Researcher: The target is a Uma2 family endonuclease from Fibrella, or possibly one domain of it: METAVEQRVYTVEEYLTFEETAELRHEFVDGHLVDMAGESIVANMIALNLAVFFKATLRGQPYITLTHEVKLKVNEKRRYRYPDLMVVPATARRETHMVTEAVLVAEITSESTIETDTHSKLLEYSSLPSVQCYLIIAQTEPLVEAYIRRGDAWEYKPFRAVTDSVTIPALNLTLALTDLYEGIFQ

The starting design is a 67-residue minibinder: DDRIRSLFIRLSKLDDDDDDDDIDNGYDFLSSILKSMIDEDGDVDASRLLARVRRKRRDFDARRRRR

Where does it sit?

Modeller: Its first two helices lie across a target helix bearing T118, H119, L122, L123 and S126, and strands bearing the aromatic Y147, W154 and Y156. Charged target residues, including R78, E115 and E145, flank them. All structures and outcomes here are computed, with no measurement behind them.

Researcher: The first trial is D22->N/G26->L/E40->S, in binder helix 2. D22 forms a salt bridge with target R78, G26 grazes target L123, and E40 lies near the like-charged target E155. Could this weaken the interaction?

Modeller: Yes, it likely weakens it greatly. L26 rests against L123, but N22 and S40 make no lasting contact, and binder S6 loses its hydrogen bond to target H119. Losing the salt bridge may hurt, though the three swaps can't be separated.

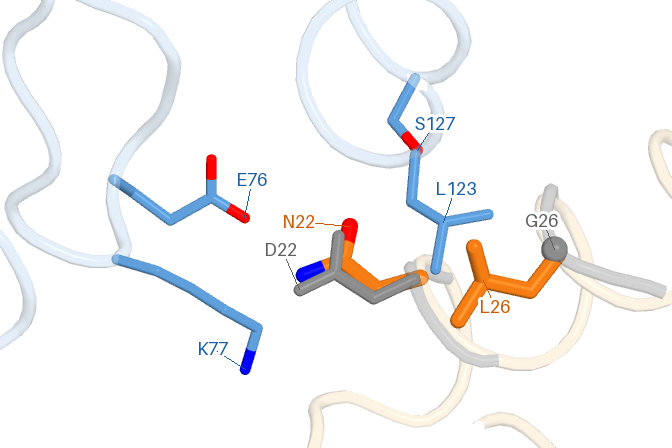
D22->N/G26->L near target L123 and S127, with the old binder overlaid on the new pose; old side chains are gray, new ones orange and target residues blue. These views use one predicted model apiece and draw its polar contacts as dashes; a bond that most other predictions lack is treated as absent in the text.

Researcher: Binder R10, in helix 1, pairs with target E115 and leans on H119. Is R10->N likely to make the binder stickier?

Modeller: No, predicted binding is about unchanged. N10 still touches H119 and now hydrogen-bonds to it, perhaps offsetting the lost charge pair. The starting sequence remains the working design.

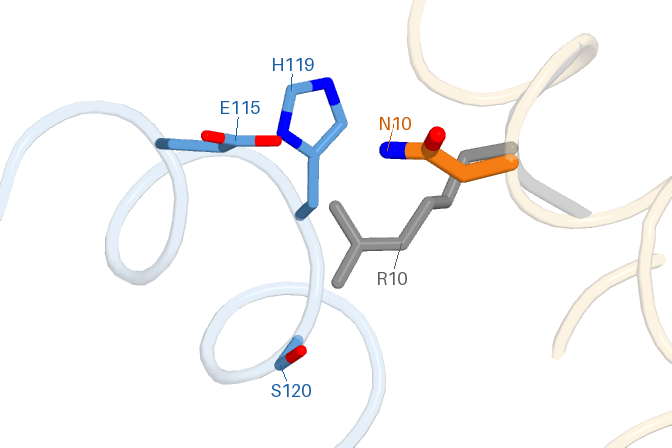
R10->N with target E115, H119 and S120.

Researcher: Binder R3 lies against target T118, E145 and Y156, forming a salt bridge with E145. Is the binder worse after R3->F?

Modeller: Yes, it is predicted to bind far worse. F3 meets target Y147 and Y156, while binder L7 leaves L123 and R10 loses E115. The rigid ring may seat helix 1 less well than flexible arginine.

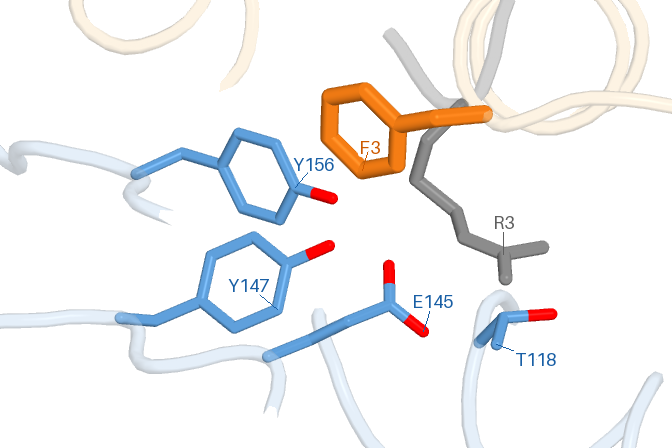
R3->F with target T118, E145, Y147 and Y156.

Researcher: Binder D2 and K13 have no stable contacts, while F29 in helix 2 touches target L122, L123, S126, Y147 and W154. Is D2->E/K13->R/F29->L favourable?

Modeller: Yes, it is predicted to be favourable, and it becomes the working design. The pose shifts. E2 reaches target P158 and forms a salt bridge with R160, R13 rests on H119, and the smaller L29 keeps L122, S126 and W154. Binder R3 gives up E145 and gains P158, while R10 and D17 hydrogen-bond to the target's T118 backbone and H119 respectively. Longer reach and a more compact central side chain could both help, but no swap earns the credit alone.

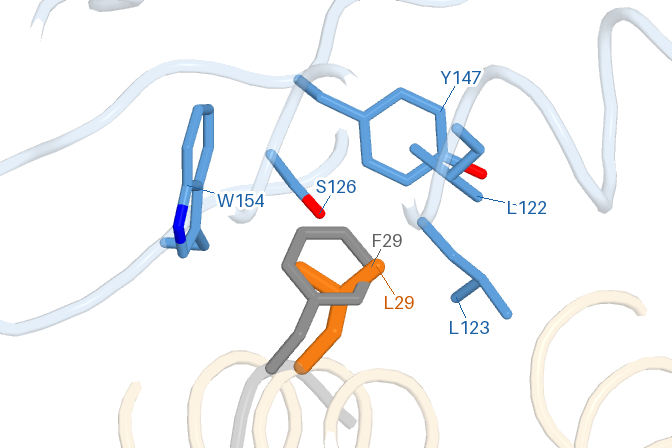
F29->L with target L122, L123, S126, Y147 and W154.

Researcher: Binder R3 now lies on target Y156 and P158, R10 holds T118, and D21 pairs with R78. Does R3->A/R10->M/D21->I improve or worsen binding?

Modeller: It worsens predicted binding sharply. The binder shifts, with A3 on target T118 and both M10 and I21 on L123. Binder D20 picks up R78, but the E2 bridge to R160 and the D17 bond to H119 disappear. The new nonpolar contacts apparently can't replace the polar ones that position the binder.

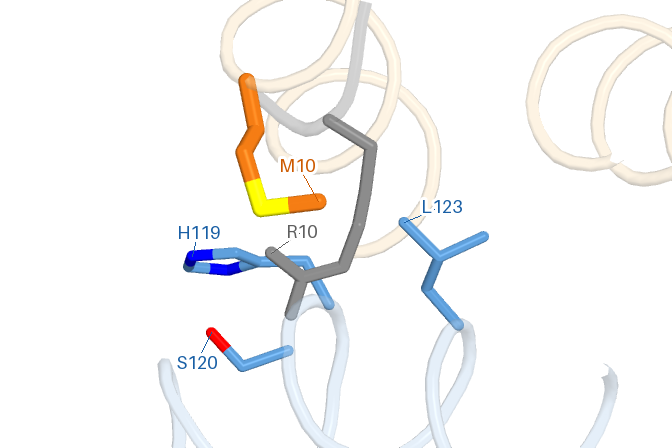
R10->M with target H119, S120 and L123, the old binder overlaid on the new pose.

Researcher: Binder L29 sits against target L122, S126 and W154. Could L29->Y weaken the interaction?

Modeller: Yes, likely by a lot, although the prediction finds no reliable pose, so Y29's contacts are unknown. Phenylalanine fits here in the starting design, so size may not be the whole problem. Tyrosine's hydroxyl may sit poorly on this largely nonpolar patch.

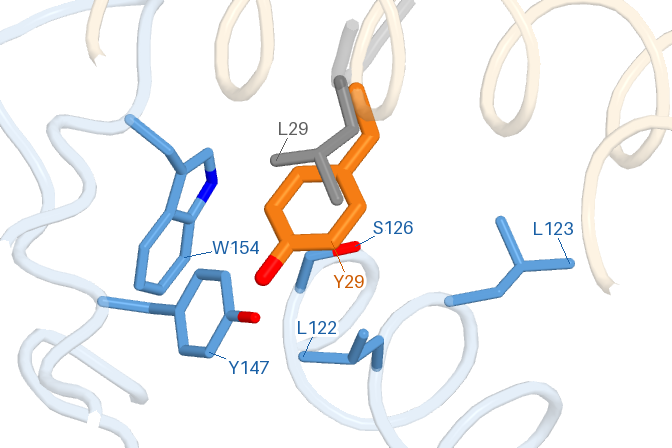
L29->Y with target L122, L123, S126, Y147 and W154.

Researcher: Binder R10 touches target T118 and hydrogen-bonds to its backbone. Is R10->Q likely to make the binder stickier?

Modeller: No, likely much less sticky. Q10 bonds to the backbone of target H119 instead, the pose moves, and binder E2 loses P158 and R160. Asparagine is tolerated here in the starting design, so arginine's reach seems to matter specifically in the newer pose.

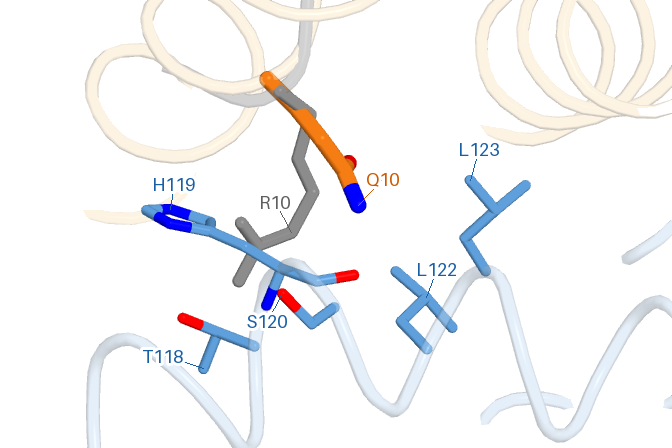
R10->Q with target T118, H119 and L122, the old binder overlaid on the new pose.

Researcher: Binder R13 rests on target H119, while D21 and D22 pair with target R78 and R79 respectively. Is the binder worse after R13->W/D21->I/D22->P?

Modeller: Yes, far worse in the prediction. The binder shifts, W13 and P22 find no steady partner, I21 touches R79, and D17 loses H119. Removing two acids beside target arginines is a plausible cause, and proline may also disturb helix 2.

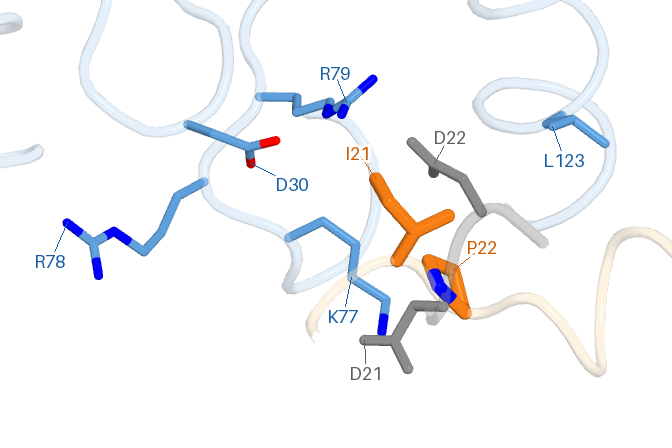
D21->I/D22->P with target R78, R79 and L123.

Researcher: Binder D19, in a loop, pairs with target R78 and R79 despite lying near target D30. R3 touches Y156 and P158, and D22 pairs with R79. Is R3->F/D19->E/D22->V favourable?

Modeller: No, it is predicted to be strongly unfavourable. F3 again meets Y147 and Y156, E19 keeps only R78, and V22 has no lasting contact. The pose changes and binder E2 loses R160. R3->F fares badly alone in the starting design, so it is a suspect, as is the loss of both bridges to R79.

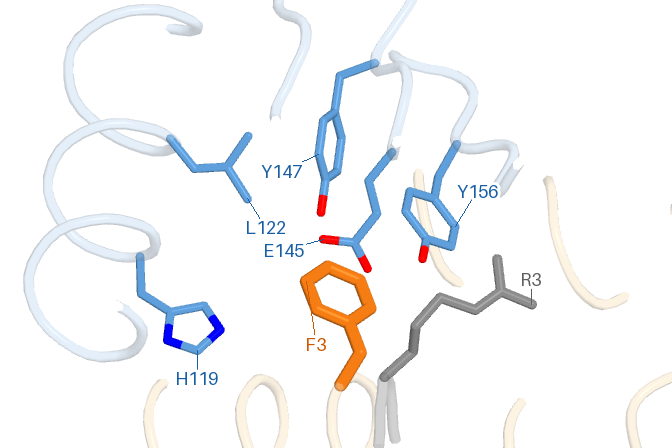
R3->F with target E145, Y147 and Y156, the old binder overlaid on the new pose.

Researcher: Binder S36, in helix 2, only brushes target A153, W154 and E155. Does S36->T improve or worsen binding?

Modeller: It improves predicted binding, so the working design takes T36. Threonine hydrogen-bonds to the backbone of target W154, and binder L7 gains Y156. The added methyl may hold the hydroxyl toward the strand. The gain comes despite binder R10 losing its bond to T118, and D19 and D21 their bridges to R78.

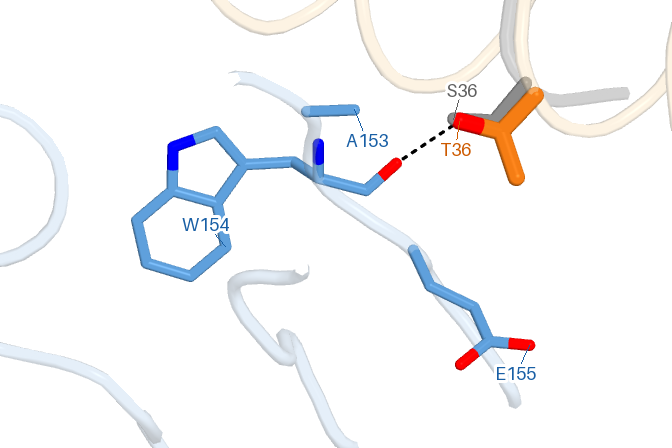
S36->T with target A153, W154 and E155.

Researcher: Binder V53, in helix 3, makes no steady contact with the target. Could V53->A weaken the interaction?

Modeller: Yes, it likely weakens it. A53 makes no contact either, yet the pose shifts, with binder E2 leaving P158 and R160 and R3 returning to E145. Direct contacts don't explain this, but valine may support the binder's own fold.

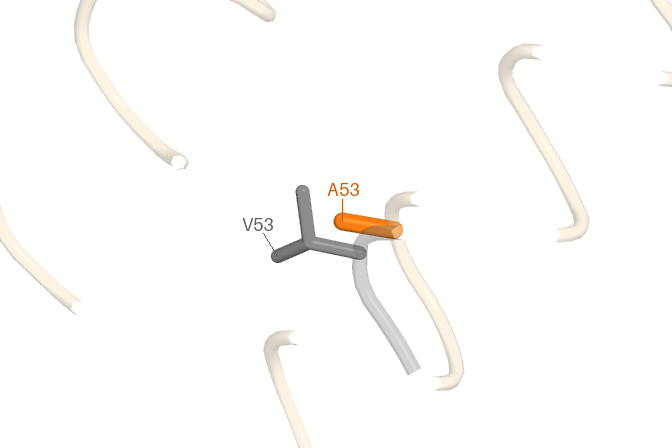
V53->A, with no target residue near enough to draw.

Researcher: Binder L14, in helix 1, just grazes target H119 and L123. Is L14->V likely to make the binder stickier?

Modeller: No, likely much less sticky. V14 has no stable contact, the binder moves, and E2 again loses P158 and R160. Valine is shorter and less suited to helices, so it may unsettle helix 1.

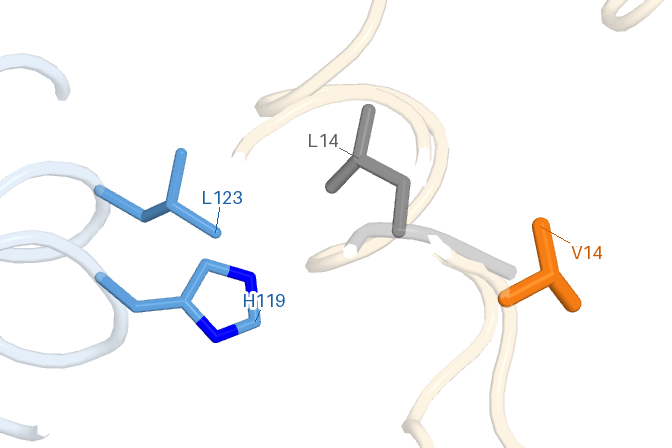
L14->V with target H119 and L123.

Researcher: Binder L29 still touches target L122, S126 and W154. Is the binder worse after L29->I?

Modeller: Yes, it is expected to bind far worse. I29 keeps L122 and W154 but misses S126, and binder S32 stops resting against W154. Isoleucine is equally nonpolar but branches nearer the backbone, so shape probably matters.

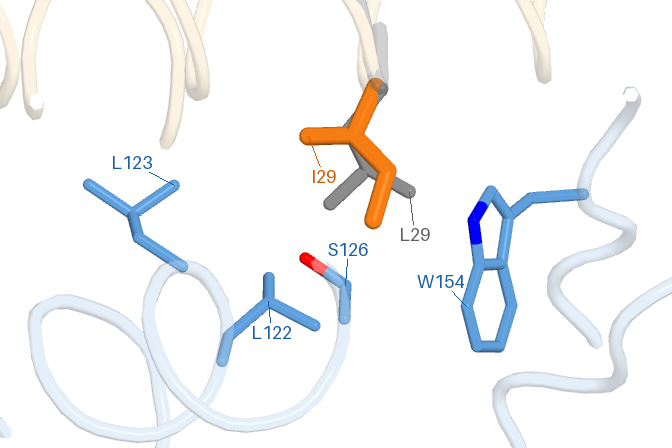
L29->I with target L122, L123, S126 and W154.

Researcher: Binder S6, in helix 1, touches target Y156 and hydrogen-bonds to it. Is S6->V favourable?

Modeller: Yes, the prediction favours it, and V6 joins the working design. Valine gives up the hydrogen bond but stays against Y156, where its methyl groups probably suit the ring better. Binder R10 gains contact with T118, and D19 and D21 recover their bridges to R78.

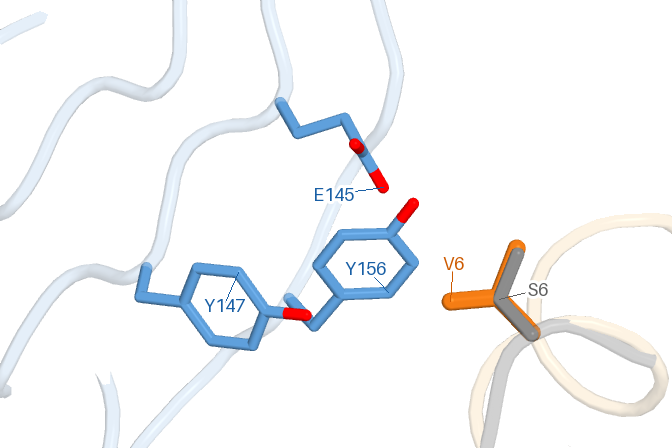
S6->V with target E145, Y147 and Y156.

Researcher: With binder L29 against target L122, S126 and W154, does L29->K improve or worsen binding?

Modeller: It worsens predicted binding greatly, and no trustworthy pose emerges to show K29's contacts. Burying a charge against leucine and tryptophan would probably be costly.

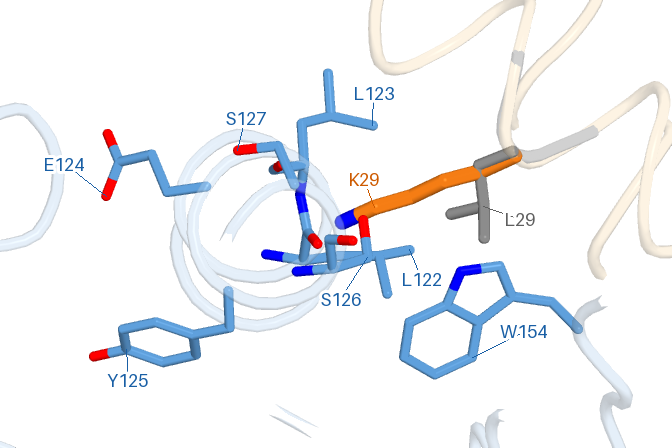
L29->K with target L122, S126 and W154, the variant overlaid on the earlier design's pose.

Researcher: Which design is best overall?

Modeller: The one carrying D2->E/S6->V/K13->R/F29->L/S36->T. It has a confidently predicted interface and is expected to bind far better than the start: DERIRVLFIRLSRLDDDDDDDDIDNGYDLLSSILKTMIDEDGDVDASRLLARVRRKRRDFDARRRRR

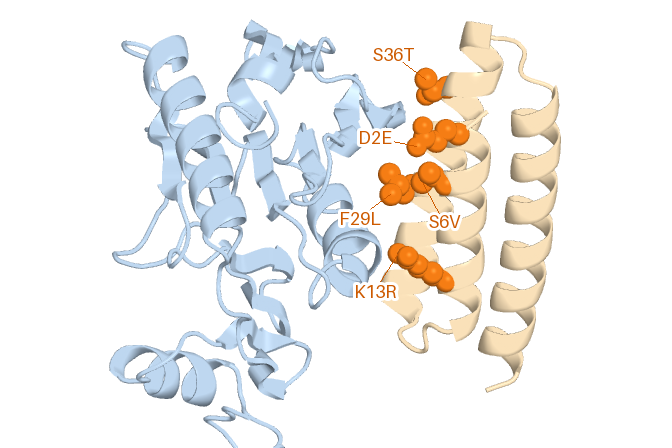
The final complex, with the target pale blue, the binder pale orange and side chains that differ from the start as orange spheres.

Researcher: What does this target want from a binder?

Modeller: The predictions favour a closely fitted nonpolar centre. That means leucine at binder position 29 against target L122, S126 and W154, I33 among the target's aromatics, and V6 and L7 on Y156. Binder S32 and T36 offer hydroxyls to the backbone of target W154.

Around that, they favour well-placed charges. Binder E2 pairs with target R160, and R3 lies along Y156 and P158. R10 reaches T118, E145 and Y147, while R13 and D17 hold H119. Acids at binder positions 19, 21 and 22 face target R78 and R79, though their support comes only from combined swaps.

The predictions argue against tyrosine, isoleucine or lysine at binder position 29, phenylalanine at 3 and glutamine at 10. They also disfavour shrinking binder L14 or V53, even though these make little or no contact with the target.